Scientist: The target is a putative acetyltransferase from Actinomycetes, possibly just one domain of it. The site is a helix with an adjoining strand and nearby loops.

The target sequence is: MLAASDVTIRPLAVDDEAEAQAAHKALAADGFSFLLEQVEGQSWHDYVQRLAEIERGERLAPGRVPAAFLVAEVDGRIAGRVSVRFELNDYLADVGGHIGYGVVPRFRRRGVASALLRRGLHELAARGTERALITCDDDNVASKGVIARAGGVRDARRPRAVRDGEAKLRFFVPAVL

The starting design, a 79-residue minibinder, is: SDSDSIYSDEDLEDIFKKILEQGPSAIDSYKFSSSDLEFLIAMAVVFGKDELARAFLAAYRKLNSDGAYLAVAEKFGIN

The predicted pose of the binder on its target:
Amino acid sequence: MLAASDVTIRPLAVDDEAEAQAAHKALAADGFSFLLEQVEGQSWHDYVQRLAEIERGERLAPGRVPAAFLVAEVDGRIAGRVSVRFELNDYLADVGGHIGYGVVPRFRRRGVASALLRRGLHELAARGTERALITCDDDNVASKGVIARAGGVRDARRPRAVRDGEAKLRFFVPAVL
Amino acid sequence: SDSDSIYSDEDLEDIFKKILEQGPSAIDSYKFSSSDLEFLIAMAVVFGKDELARAFLAAYRKLNSDGAYLAVAEKFGIN
């Protein structure tokens, strides 16, 4: 298990292209889209710039929300990412949640997911959100453990949601600075 | 605290799965710390296993003051 100081959580950078694309490919086999908001033909430089604009809520496509995209760095490698959505549209309010994270397979079970979740909760708390909606697949024991450690509880009114063929368990986790 | 824990989080996840299969009577076959039990309570709550959450909380009560017990029960919404 990695100490908190061994995991650096930071914005995606221009010189991350090879590592980010490798992470995207590795997680695609699990059905997880690591890189979000990609546009065909867009340069990597413009993609990174676009993520910064999205975080500031600038030039959002209809129905999109401001969100931070942060990567976990371990030993100079990208180990995972967290997407922190500062608002919930209908999809996010049903099944997407405030925080979506993924960990590259070889870095799993080393505390990276907990570090990503903790940072996402911090970002939400700094913006006045009292509790985060977080979702996971019913069979995702590892995510359930991460949510449990963060003090998460089931959504008593809607413990489960199905939308567009996705079925997710729903939890609320206290957002803390 | 983490200094009180006998098992890693990964071990506790595996133990939790075994206890799900065996039932609450299996809890007594382990020597859990208070920290271990708090994590197991959280797991049971997240898995929607209310009876199991109460069983872990009962084990927690045996090791802790009434004040600590009540705080954990309130934290997880357990009656």

How do they meet?

Colleague: Every structure and binding effect here, however believable, is computed rather than measured. The binder's third helix lays F39, A42, M43, V46 and F47 against the target helix bearing V141, K144, G145, A148 and R149. The binder's first helix presents acidic residues to the target's R109 and R149. Each mutant is compared with the parent sequence, the best design so far.

Scientist: What happens with D to E at position 9, E to R at position 10 and V to L at position 46?

Colleague: On the target, D9 forms a salt bridge with R149, E10 rests against R109, and V46 contacts K144, A148 and F171. Predicted affinity decreases, and no reliable pose emerges. Leucine may crowd a snug site, or arginine may repel the target's R109, but the effects can't be separated.

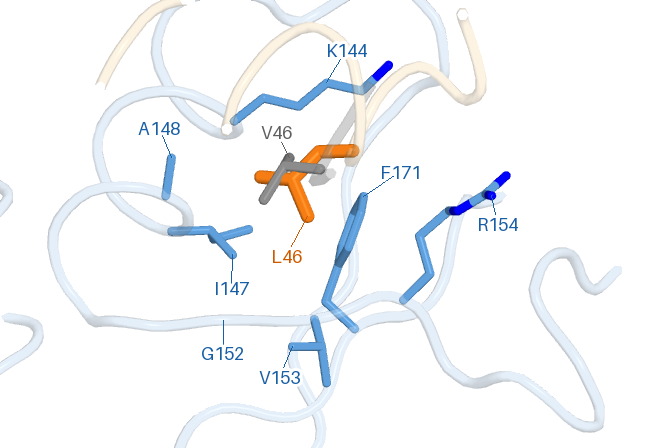
V to L at binder position 46 near target K144, A148 and F171, with the old side chain gray, the new one orange and target residues blue. Dashes in these pictures mark polar contacts in a single prediction; the description keeps to bonds found in a majority of the models.

Scientist: And A to M at position 42, F to L at position 47 and G to S at position 48?

Colleague: A42 sits against target A148, F47 covers target V141 and K144, and G48 grazes target R154. This mutant is less likely to bind, by the model, and its placement is uncertain. Methionine could be too long for alanine's space, while leucine gives up a broad aromatic face.

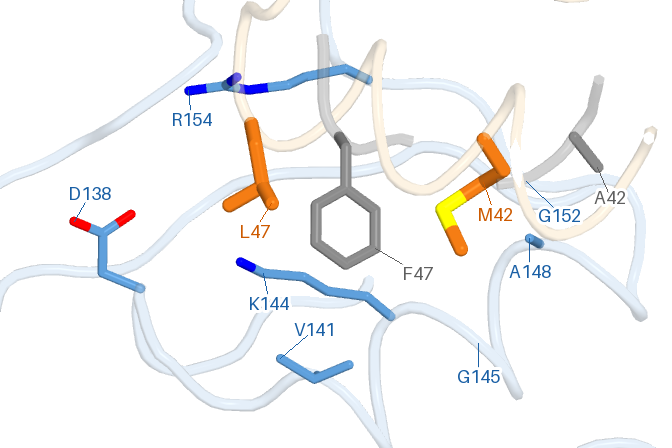
F to L at position 47 and A to M at position 42, near target V141, K144 and A148.

Scientist: What about E to T at position 10 alone?

Colleague: E10 lies against target R109. Predicted affinity is essentially unchanged. Threonine only brushes the target's M1 and R109, suggesting that the glutamate's contact contributes little.

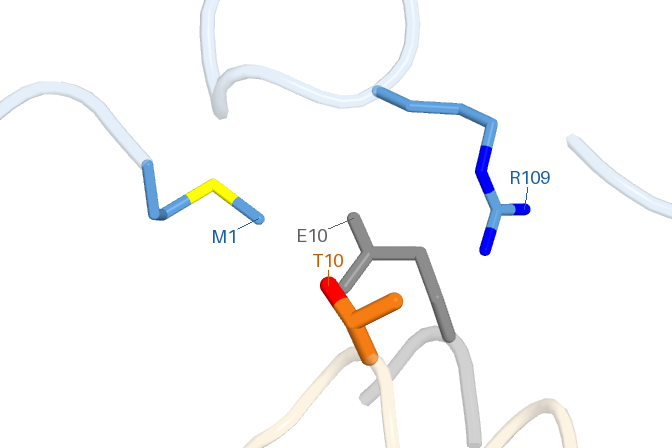
E to T at position 10, beside target M1 and R109.

Scientist: Suppose we combine D to R at position 2, E to G at position 10 and D to Q at position 50?

Colleague: Of these, only E10 has a steady partner, target R109. The combination is computed to be about neutral. G10 makes a backbone hydrogen bond to that arginine, whose salt bridge passes from binder E13 to D14, and binder K17 meets target V141. The first helix seems able to trade one set of contacts for another.

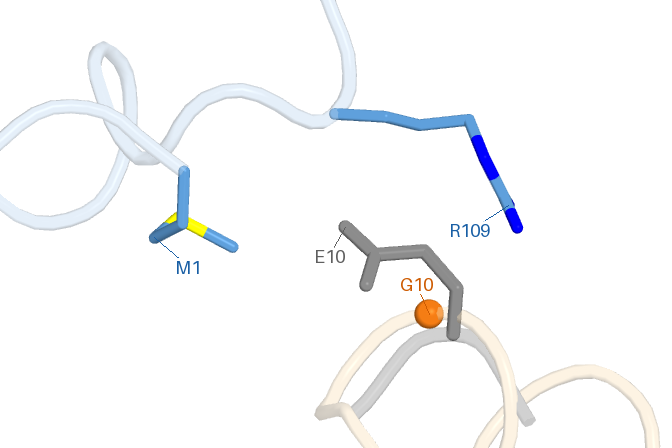
E to G at position 10, beside target M1 and R109.

Scientist: How about E to T at position 10, F to S at position 39 and F to A at position 47?

Colleague: E10 touches target R109, F39 leans on target R149, and F47 covers target V141 and K144. The mutant is predicted to bind more weakly, with no dependable pose. Since the threonine is tolerated alone, losing one or both rings is the likelier cause. Aromatic rings can bury the hydrocarbon stems of lysine and arginine, which serine and alanine hardly cover.

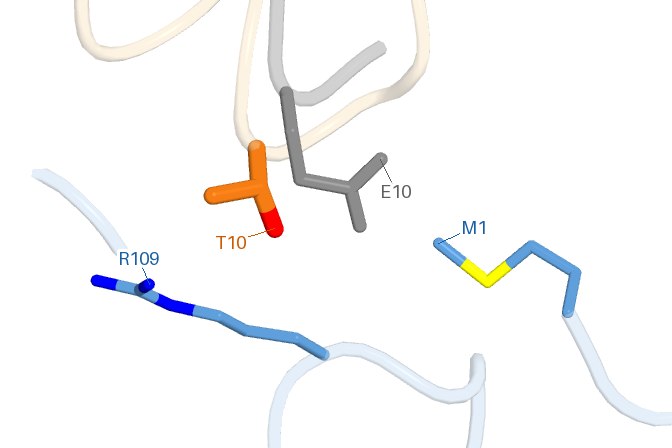
E to T at position 10, with target M1 and R109.

Scientist: What does M to L at position 43 do?

Colleague: M43 lies over the target's G145 and A148. Predicted affinity stays about level, so the starting design remains the parent sequence. Leucine keeps only the A148 contact, but binder F39 now reaches that alanine too, and binder D14 replaces E13 in pairing with target R109. Either hydrophobic side chain appears adequate.

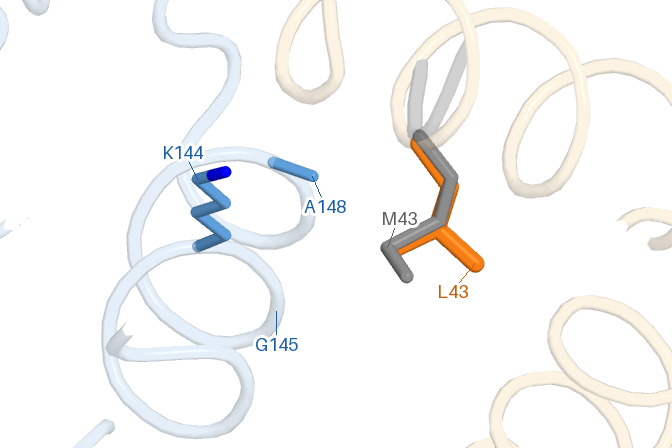
M to L at position 43, facing target K144, G145 and A148.

Scientist: And E to K at position 10, F to M at position 39 and V to M at position 46?

Colleague: E10 contacts target R109, F39 target R149, and V46 the target's K144, A148 and F171. These mutations are predicted to destabilize the complex, leaving no trustworthy pose. Flexible methionines may fit less well than a flat ring and a compact valine, and lysine brings positive charge toward an arginine. Any of them could be responsible.

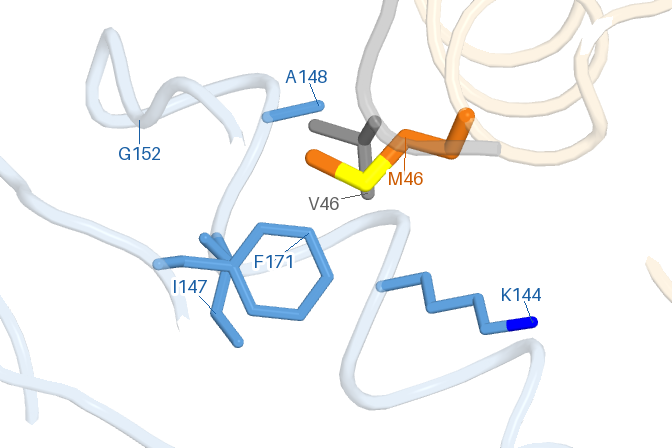
V to M at position 46, near target K144, A148 and F171.

Scientist: What about D to N at position 2, F to W at position 47 and F to Y at position 76?

Colleague: F47 covers target V141 and K144, while D2 and F76 have no lasting target contact. Predicted affinity increases, and this becomes the parent sequence. W47 keeps the same partners, N2 grazes target R149, Y76 has no steady contact, and binder E13 loses its bridge to target R109. The larger ring plausibly buries more surface, though no mutant isolates it.

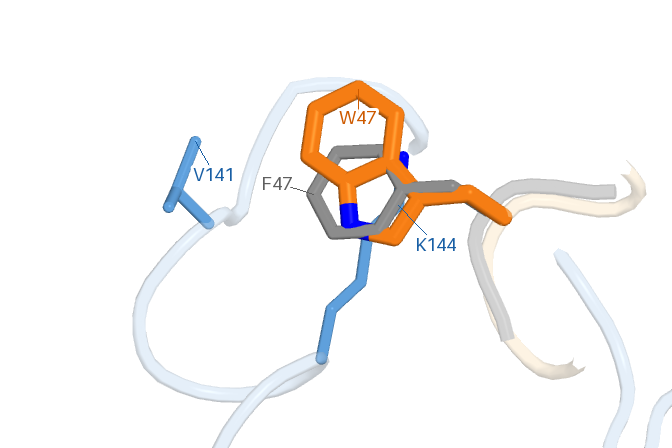
F to W at position 47, against target V141 and K144.

Scientist: From there, what about F to H at position 39, V to I at position 45 and V to R at position 46?

Colleague: Here F39 touches target A148 and R149, V45 meets target V153, and V46 nestles among target K144, I147, A148 and F171. Predicted affinity decreases sharply, and the binder has no convincing placement. My main suspect is arginine, a long, charged side chain in a largely nonpolar spot beside a lysine, but the other mutations may contribute.

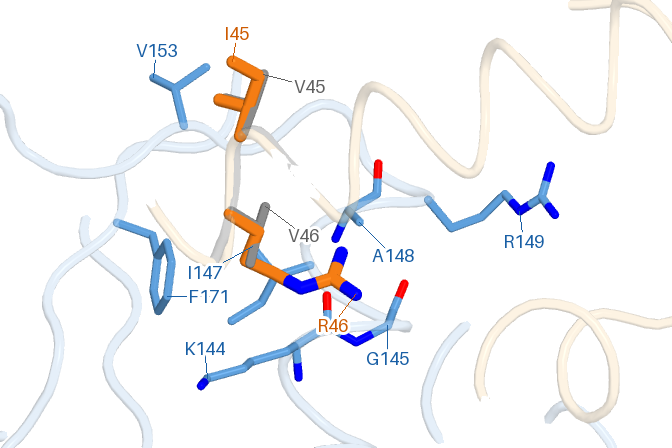
V to R at position 46 and V to I at position 45, overlaid on the parent's pose near target K144, A148, V153 and F171.

Scientist: And V to H at position 45 alone?

Colleague: V45 rests on target V153. This mutant is predicted to bind much more tightly and becomes the parent sequence. Histidine keeps that contact, extends to target R154 and hydrogen-bonds to its backbone. Binder D9 also settles against target R149. The gain belongs to this one mutation, probably because the ring adds a directional bond to the target loop without sacrificing packing.

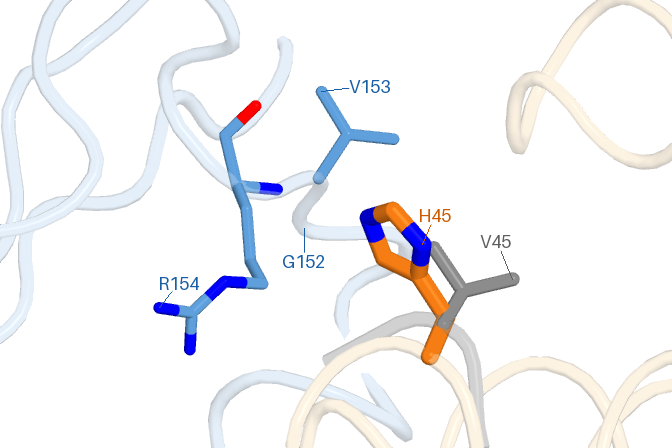
V to H at position 45, beside target G152, V153 and R154.

Scientist: What follows from E to T at position 13 with M to L at position 43?

Colleague: E13 now forms a salt bridge with target R149, and M43 touches target A148. The pair is computed to be favorable, and both join the parent sequence. T13 skims target V141, L43 stays on target A148, and binder D9 loses its packing against target R149 but has a salt bridge there. These contacts don't explain the gain. Leucine alone is neutral in the starting design, so the threonine or the changed background may matter.

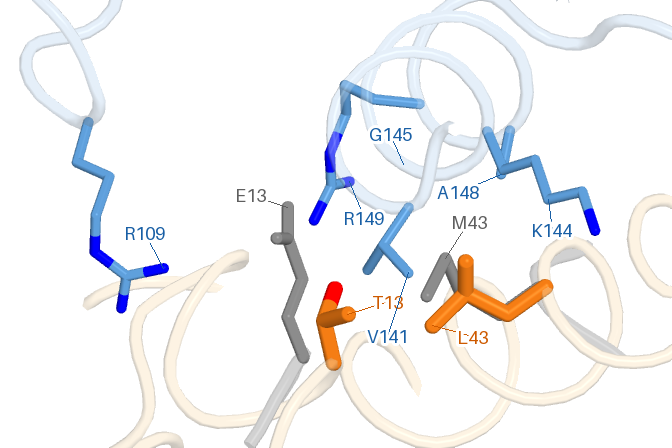
M to L at position 43 and E to T at position 13, near target V141, A148 and R149.

Scientist: How about E to H at position 10 and K to R at position 75?

Colleague: E10 lies against target R109, and K75 against target G151. The mutant is about as likely to bind as its parent, by the model, and isn't kept. H10 retains the arginine contact, while R75 lightly touches target G151 and V153. Both positions seem peripheral.

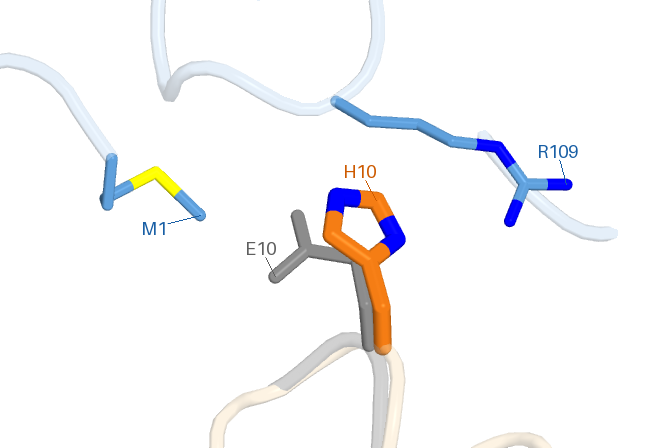
E to H at position 10, beside target M1 and R109.

Scientist: And D to E at position 9, E to D at position 10 and D to Q at position 50?

Colleague: D9 pairs with target R149, E10 touches target R109, and D50 now has a salt bridge to target R154. The set is computed to be unfavorable. E9 keeps its bridge and adds packing, D10 only grazes target M1 and R109, and Q50 loses steady contact, although binder V46 gains a backbone hydrogen bond to target R154. The lost bridge is a plausible cause, since the same glutamine appears in a neutral mutant of the starting design, where D50 has no partner. It is never tested alone, however.

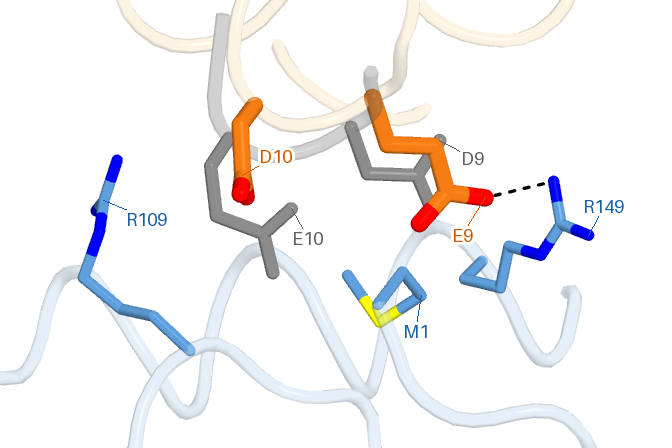
E to D at position 10 and D to E at position 9, near target M1, R109 and R149.

Scientist: What does G to D at position 48 do?

Colleague: G48, in a binder loop, just reaches target R154. Predicted affinity hardly moves, so glycine stays. Aspartate packs against that arginine and forms a salt bridge, but the cost of shedding water or losing glycine's backbone freedom may cancel the benefit.

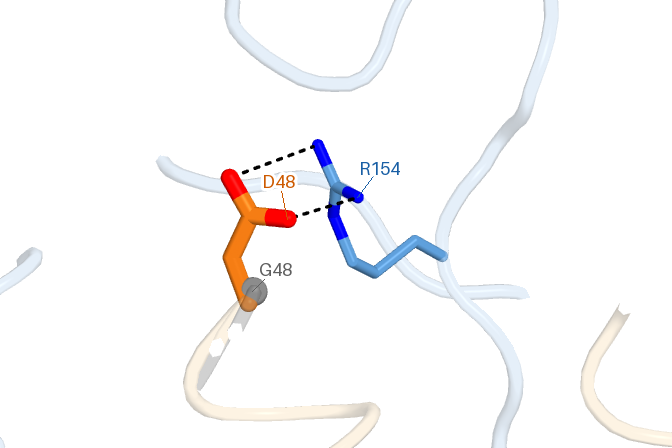
G to D at position 48, beside target R154.

Scientist: And D to P at position 9 with A to V at position 42?

Colleague: D9 bridges to target R149, and A42 sits against target A148. The pair is predicted to destabilize the complex severely, and no reliable pose remains. Proline removes the charge and may distort the first helix, while branched valine may push the binder off the target helix. Either could account for it.

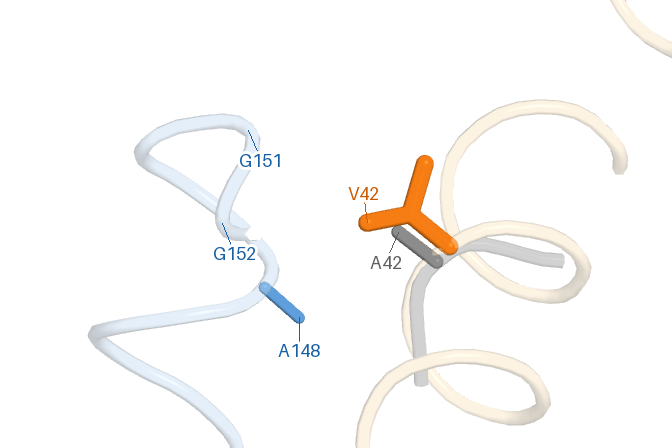
A to V at position 42, near target A148, G151 and G152.

Scientist: Which design is best overall?

Colleague: It carries N2, T13, L43, H45, W47 and Y76. Its modelled interface is confident, and it is predicted to bind much more tightly than the start.

Its sequence is: SNSDSIYSDEDLTDIFKKILEQGPSAIDSYKFSSSDLEFLIALAHVWGKDELARAFLAAYRKLNSDGAYLAVAEKYGIN

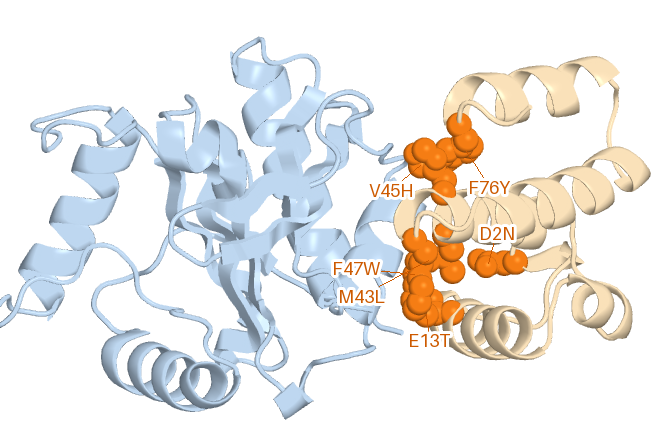
The final complex, with the target pale blue, the binder pale orange and side chains that differ from the start as orange spheres.

Scientist: So what does this target want from a binder?

Colleague: The predictions favor a closely fitted hydrophobic face around target A148: an aromatic ring at binder position 39, alanine at 42, leucine or methionine at 43, and compact valine at 46. A large aromatic at 47 covers target V141 and K144. The clearest single preference is histidine at 45, hydrogen-bonded to the backbone of target R154. Around this core, binder D9, D14 and D50 pair with target R149, R109 and R154, respectively, while binder K75 and Y76 rest on target G151 and V153.

Binder position 10 tolerates several residues, and an extra salt bridge from 48 brings no predicted gain. The predictions argue against larger side chains at 42 or 46, loss of the hydrophobic rings at 39 or 47, proline at 9, lysine or arginine at 10, and removal of the paired acid at 50. Those warnings all come from combined mutations, so each remains an inference.